Designing a nanobody against bacterio-opsin activator

The target is bacterio-opsin activator from Halobacteria, possibly a single domain of it. The site is largely helical, taking in Thr84, Ala90 and the stretch around Leu130, with neighbouring loops and strands.

Target sequence: MSDSGIRVELSVDTPGACPVASVSDEAGAAVTDVARSSPDADGQVIEEFTATGTDEGAIEAREDMDKVFATGSGARYQFSRSRTECVCEAVETYDCPVADIRAEGGQLHLTFHAPDVDRVRAIVTRLKELYDGVSLRSMRRNGDVDPVDSILVDRSKLTDRQQEVLETAVEMGYFQYPKGANAGDVASELDISVSTFAEHLAAAQTKLLDSIVAE

Starting nanobody: QVQLVESGGGLVQAGGSLRLACIASGRTVSIGAMAWFRQAPGKEREFVAAITWSGGKTYYGESVKGRFTISRDNAKNTVYLQMNRLKPEDTAVYFCAATGYSGVKVSNPRVYAFWGQGTQVTVSS

A model of the two together, with the target as the first chain:
């Protein structure tokens, strides 16, 4: 078995994607220590969370949430929901349990572990189909000592030709200073015109840079 | 598991009205939103309208705003599409769709897990 497991942190900036994200938005609360039951036969989930940094009255005014424990700086609440009312269960359909959930300002933060990058890519792609505001915040491979600020670069959006153009440009030193090859050199290697090279390169760069600088 | 059955399609003259209904049946599960899509021959499926279960928020495609109204019957897991001032361009098979997820991009057909068989609407000039 490969030891290539990946720890993933995602954010979802759509408060309606999960009730605790909605609470963090509406009540101005920091939501932590989220616990969820397995869904019952009707698909209902019991969920519990700690809320701090808010007026308790704002959460208690919600008739669907019960205070179950007081803490020094906040309180713990419990509620029932459908398994489909939260993006967390959408992630878990990929057989990756959500290990940590927190929310603040309507933004949901999820942590899970995946066996490989392809699974991470499938999850992120699916979540972006469902919701706006999905961002990969970090990935850490098994065996990394310190967390790093990593960004998943989604190369699946590149056409085969765009990938070939980008790889050839990198290999020939097009992006080096001083350059190892100019645009004409790379275009000649690819058996295409300079204008075609520039078009493919620009498209590939746009797709990759959008992945890197988005959110 | 949810089955969706559309009804109310048919032939109508331009300027006329039709009311489509879509009934969700089977095991009751939480429905987050229901929507109507349509597909004319040789064209891609087009978003028509959606309604969320929580809050009852409605969404409309640009080509139907002001002419179509989506509504729901909370007691029956049923949505309706009232189509007024129909045009020949509205001719299509109309599909009902449902998703259990909340807060989703309701105009994106890929968010919907359940689809009806479709009902034909034909608007004669």

Every structure here, and every gain, loss or tie, comes from computation rather than measurement. Numbering runs sequentially along each chain, not by an antibody scheme. Each mutant is made from, and compared with, the incumbent, meaning the best design so far. All substitutions lie in the nanobody's CDR3 loop.

1. How does S102G compare with the starting design? Result: predicted binding is essentially unchanged, and the starting design stays. The serine only grazes the target, while glycine makes a backbone hydrogen bond with target Thr84. The nanobody also gains contacts with target Asp42 and Glu85, but its Gly100 and Tyr101 let go of Thr84, so gains and losses may cancel.

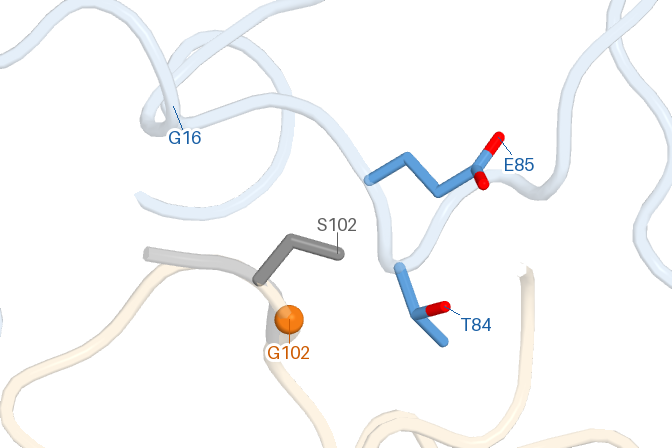
S102G is shown near target Gly16, Thr84 and Glu85, with the old side chain gray, the new one orange and target residues blue. Each close-up shows one of several predicted models, with close polar atoms joined by dashes; only those that persist from model to model count as bonds in the text.

2. What does V104P do? Result: it is predicted to impair binding severely and is discarded. The valine rests against target Leu130 and Tyr131, whereas the proline mutant cannot be placed reliably. Proline restricts the backbone and lacks an amide hydrogen, so it may distort the loop.

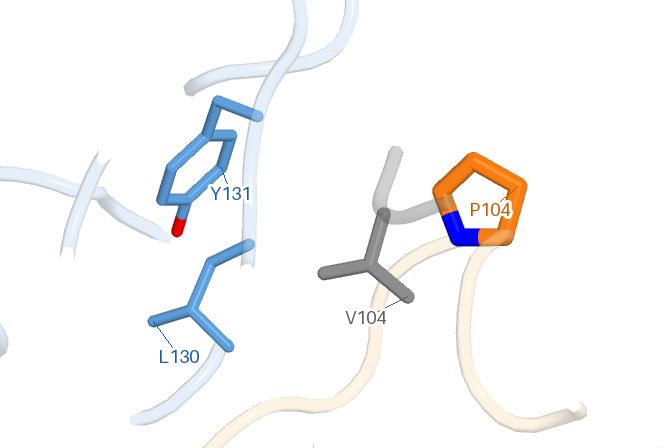
V104P is shown with target Leu130 and Tyr131.

3. How does R110K fare? Result: the mutant is expected to be a stronger binder and becomes the incumbent. Like arginine, lysine lies against target Glu129 and hydrogen-bonds through its backbone to target Arg126. It lacks arginine's salt bridge with Glu129, so the contacts do not explain the gain.

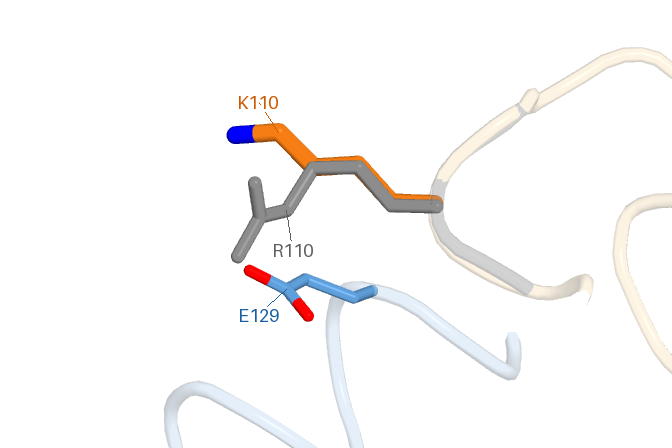
R110K is shown with target Glu129.

4. What follows from Y101F? Result: it is predicted to weaken binding, so tyrosine stays. Tyrosine packs against target Thr84, Ala90 and Leu130, while phenylalanine keeps only the last two. The missing hydroxyl may help seat the ring, although the incumbent shows no hydrogen bond from it to the target.

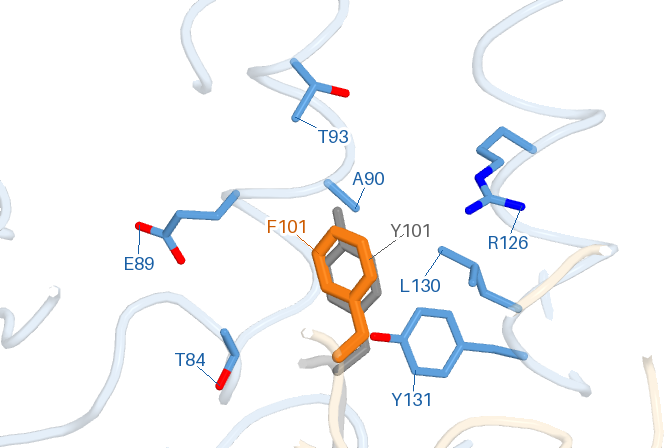
Y101F is shown among target residues including Thr84, Ala90 and Leu130.

5. What is the effect of K110D? Result: it is predicted to destabilize the complex greatly, and lysine is retained. Lysine contacts target Arg126 and Glu129, but with aspartate no dependable binding arrangement emerges. A short acidic side chain probably repels Glu129, which both basic residues can lie along.

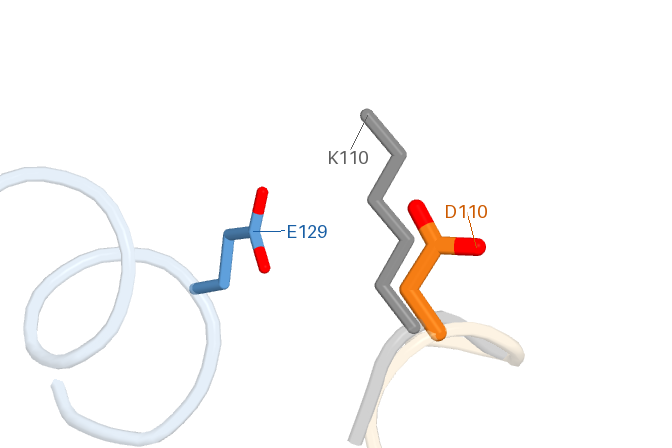
K110D is shown with target Glu129.

6. Where does N108G rank? Result: it is inferior by the score and is dropped. Asparagine hydrogen-bonds to the backbone of target Glu129, whereas glycine makes no lasting contact. Losing that bond, perhaps along with some loop rigidity, is the likely cost.

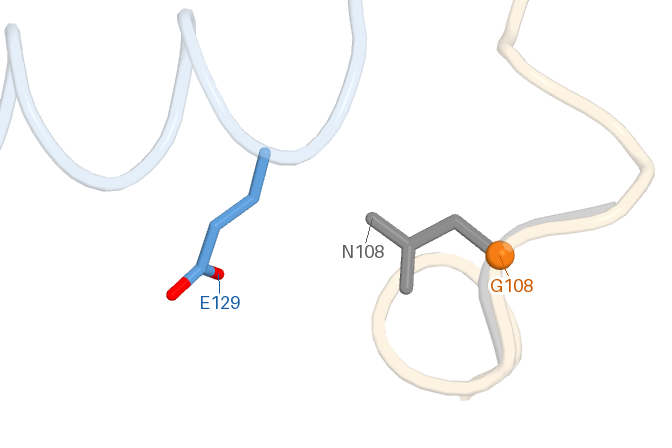
N108G is shown with target Glu129.

7. What happens with G103L? Result: a much weaker binder is expected, so glycine stays. Glycine lies close to target Thr14, Gly16, Ala17, Leu130 and Tyr131 with little direct contact. Leucine presses on Gly16, and nanobody Tyr101 loses its packing against target Thr84. The bulky side chain seems to crowd a narrow space and displace the loop.

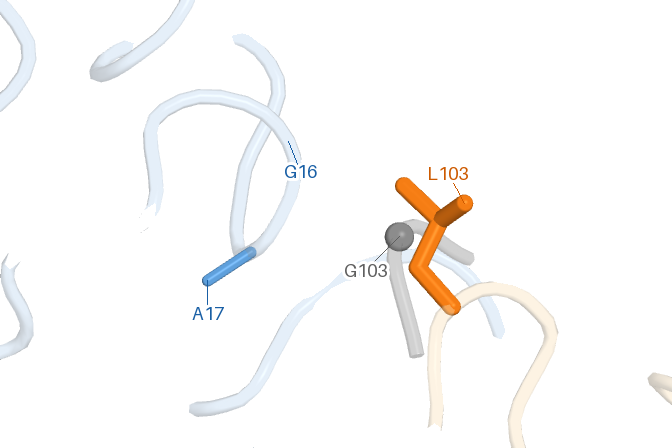
G103L is shown with target Gly16 and Ala17.

8. How does A113D compare? Result: it is predicted to strengthen binding and joins R110K in the incumbent. Alanine has no persistent contact, while aspartate forms a salt bridge with target Arg126. The backbone of nanobody Ser102 also switches its hydrogen bond from target Thr84 to Tyr131. The new charge pair is the most plausible source of the gain.

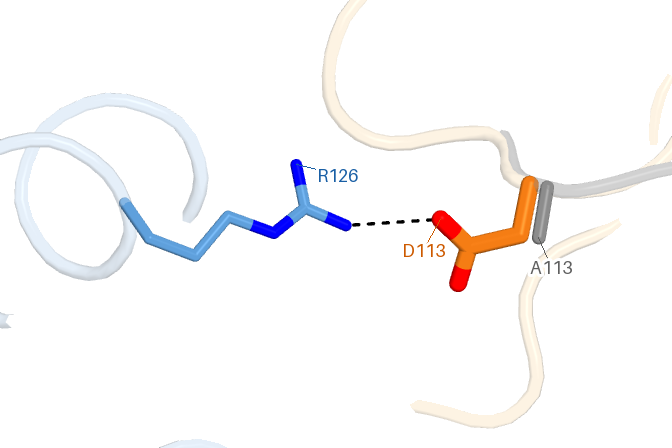
A113D is shown with target Arg126.

9. What does S102A do? Result: it is predicted to impair binding and is set aside. The serine's backbone hydrogen bond to target Tyr131 disappears, and alanine merely brushes the surface. Since glycine was neutral in the starting design, the hydroxyl alone is an unconvincing explanation. Local backbone shape may matter more.

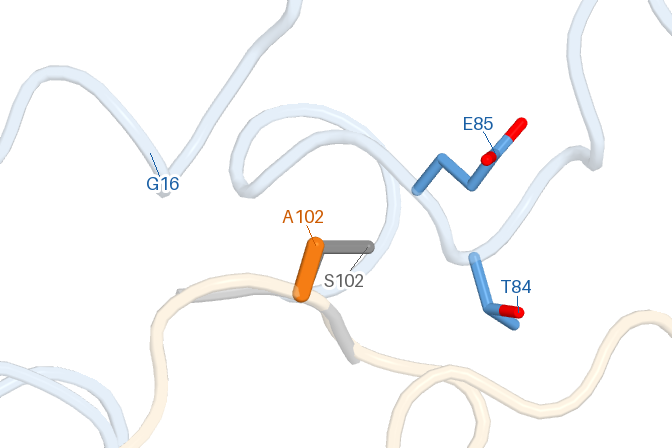
S102A is shown with target Gly16, Thr84 and Glu85.

10. How does V111D fare? Result: it is far inferior by the score, and the incumbent stands. Valine packs against target Leu130, while the aspartate mutant has no trustworthy modelled position. A carboxylate is probably ill suited to a spot beside hydrophobic Leu130 and acidic Glu129.

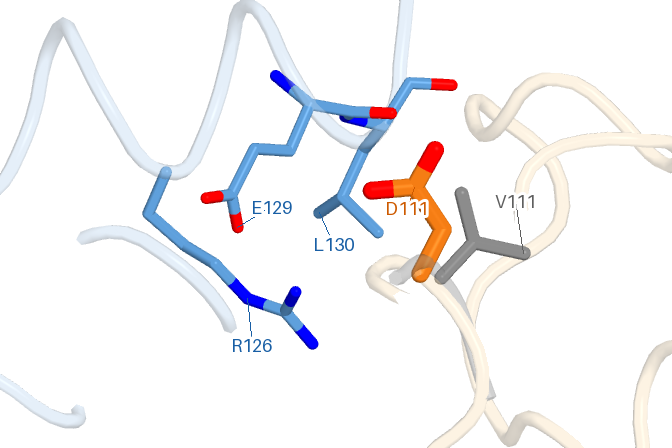
V111D is shown with target Arg126, Glu129 and Leu130, the mutant laid onto the earlier design's pose.

11. What is the effect of Y101M? Result: a weaker binder is expected, so tyrosine stays. Methionine keeps target Leu130 but loses Thr84 and Ala90. Nanobody Lys110 gains a salt bridge with target Glu129, while Asp113 and Ser102 lose their links to target Arg126 and Tyr131. A flexible chain apparently cannot span this patch as tyrosine does.

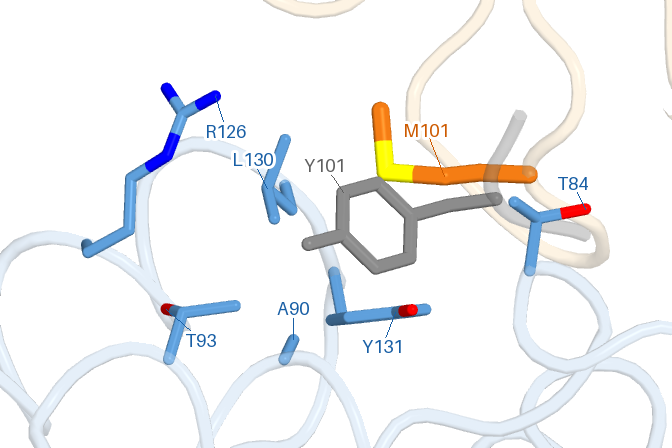
Y101M is shown among target residues including Thr84, Ala90 and Leu130.

12. What follows from K105D? Result: it is predicted to destabilize the complex and is not kept. Lysine hydrogen-bonds to the backbones of target Lys128 and Leu130, packs along Leu130, Tyr131 and Asp132, and forms a salt bridge with Asp132. Aspartate retains only a faint touch on Leu130. It is probably too short for this network and is likely repelled by Asp132.

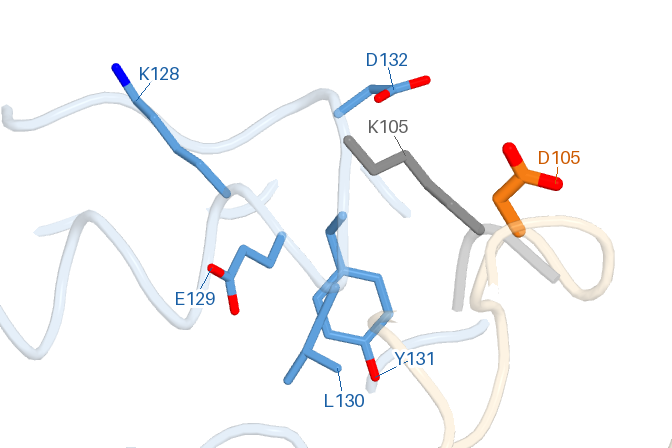
K105D is shown with target Lys128 through Asp132.

13. Where does D113W rank? Result: it is inferior by the score, so aspartate remains. Tryptophan trades the salt bridge with target Arg126 for packing against Thr84. Nanobody Ser102 shifts its backbone bond from target Tyr131 back to Thr84, and Lys110 pairs with target Glu129. These contacts seem not to make up for the lost charge pair.

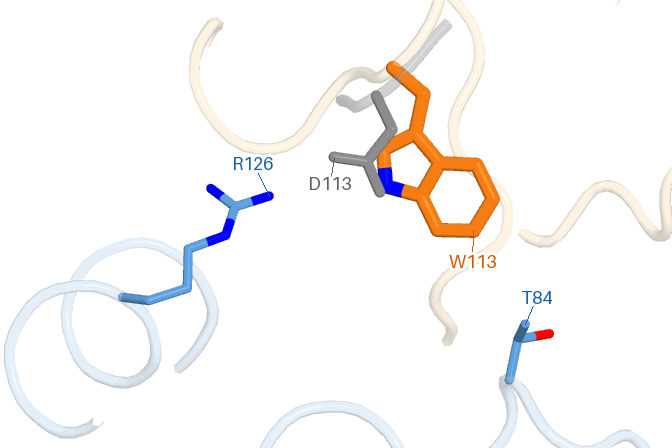
D113W is shown with target Thr84 and Arg126.

14. What happens with G103A? Result: it is predicted to weaken binding, and glycine is retained. Alanine adds packing against target Leu130, and contacts appear elsewhere with target Arg83, Glu85 and Thr93. However, nanobody Val104 loses its packing on Leu130, while Gly100 and Asn108 lose their hydrogen bonds to target Thr84 and Glu129. Even a methyl group appears enough to shift the loop.

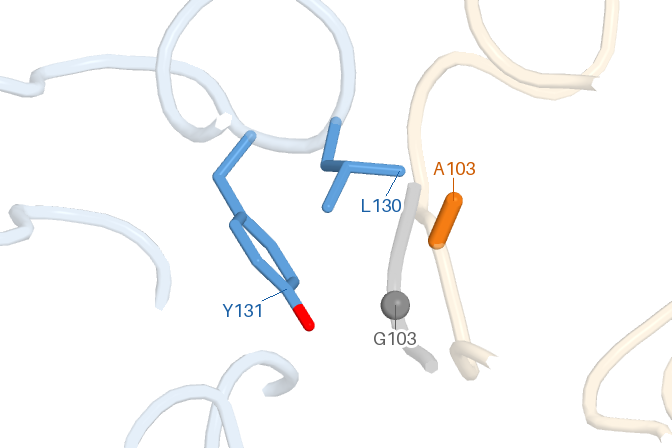
G103A is shown with target Leu130 and Tyr131, the old binder laid onto the new pose.

15. How does V111A compare? Result: it is predicted to improve binding and becomes the incumbent. Valine packs against target Leu130, whereas alanine only skims Arg126, Glu129 and Leu130. The contacts do not account for the gain. A smaller side chain may let the loop settle without introducing the charge that aspartate brought.

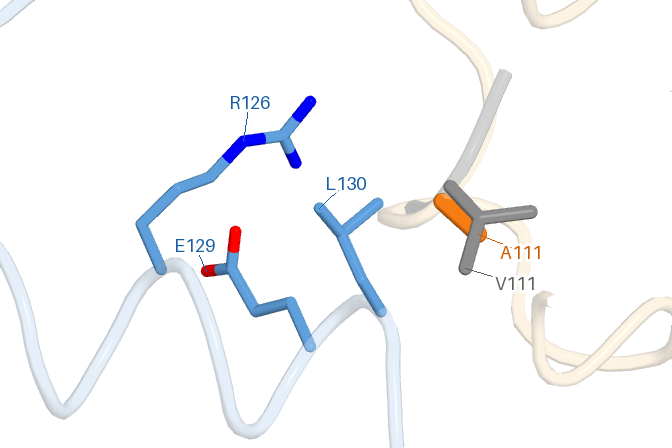
V111A is shown with target Arg126, Glu129 and Leu130.

The best design overall is R110K + V111A + A113D. It is far superior to the start by the score, although confidence in its predicted interface is only moderate.

Final nanobody: QVQLVESGGGLVQAGGSLRLACIASGRTVSIGAMAWFRQAPGKEREFVAAITWSGGKTYYGESVKGRFTISRDNAKNTVYLQMNRLKPEDTAVYFCAATGYSGVKVSNPKAYDFWGQGTQVTVSS

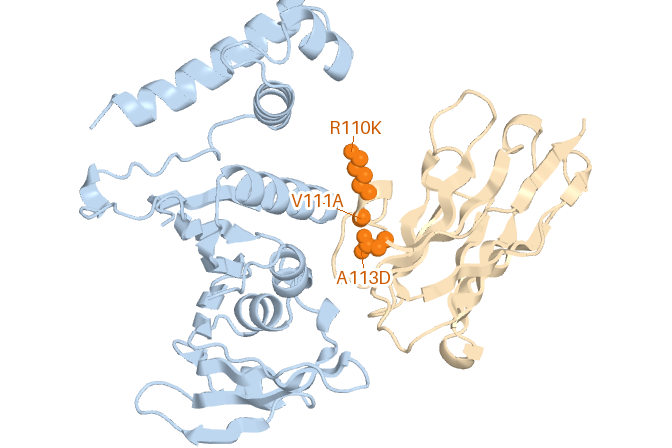
The whole final complex has the target in pale blue and the nanobody in pale orange, with side chains that differ from the start as orange spheres.

What does this target want from a binder? The predictions favor a CDR3 that gathers around target Leu130, with charged partners on either side. Nanobody Tyr101 spans target Thr84, Ala90 and Leu130, and Val104 supplies hydrophobic packing against Leu130 and Tyr131. Long, basic Lys105 meets target Asp132, Lys110 lies along target Glu129, and acidic Asp113 pairs with target Arg126. Nanobody Asn108 adds a hydrogen bond to the target backbone, while Ser30 in CDR1 and the Gly100 backbone bond to target Ser82 and Thr84, though neither was varied.

Elsewhere in the nanobody, the predictions favor small residues: glycine at 103, alanine at 111, and serine at 102, where glycine tied in the starting design. They disfavor aspartate at 105, 110 or 111, proline at 104, added bulk at 103, alanine at 102, glycine at 108, tryptophan at 113, and phenylalanine or methionine at 101. An added contact is no guarantee of stronger predicted binding, especially when it costs the loop its existing ones.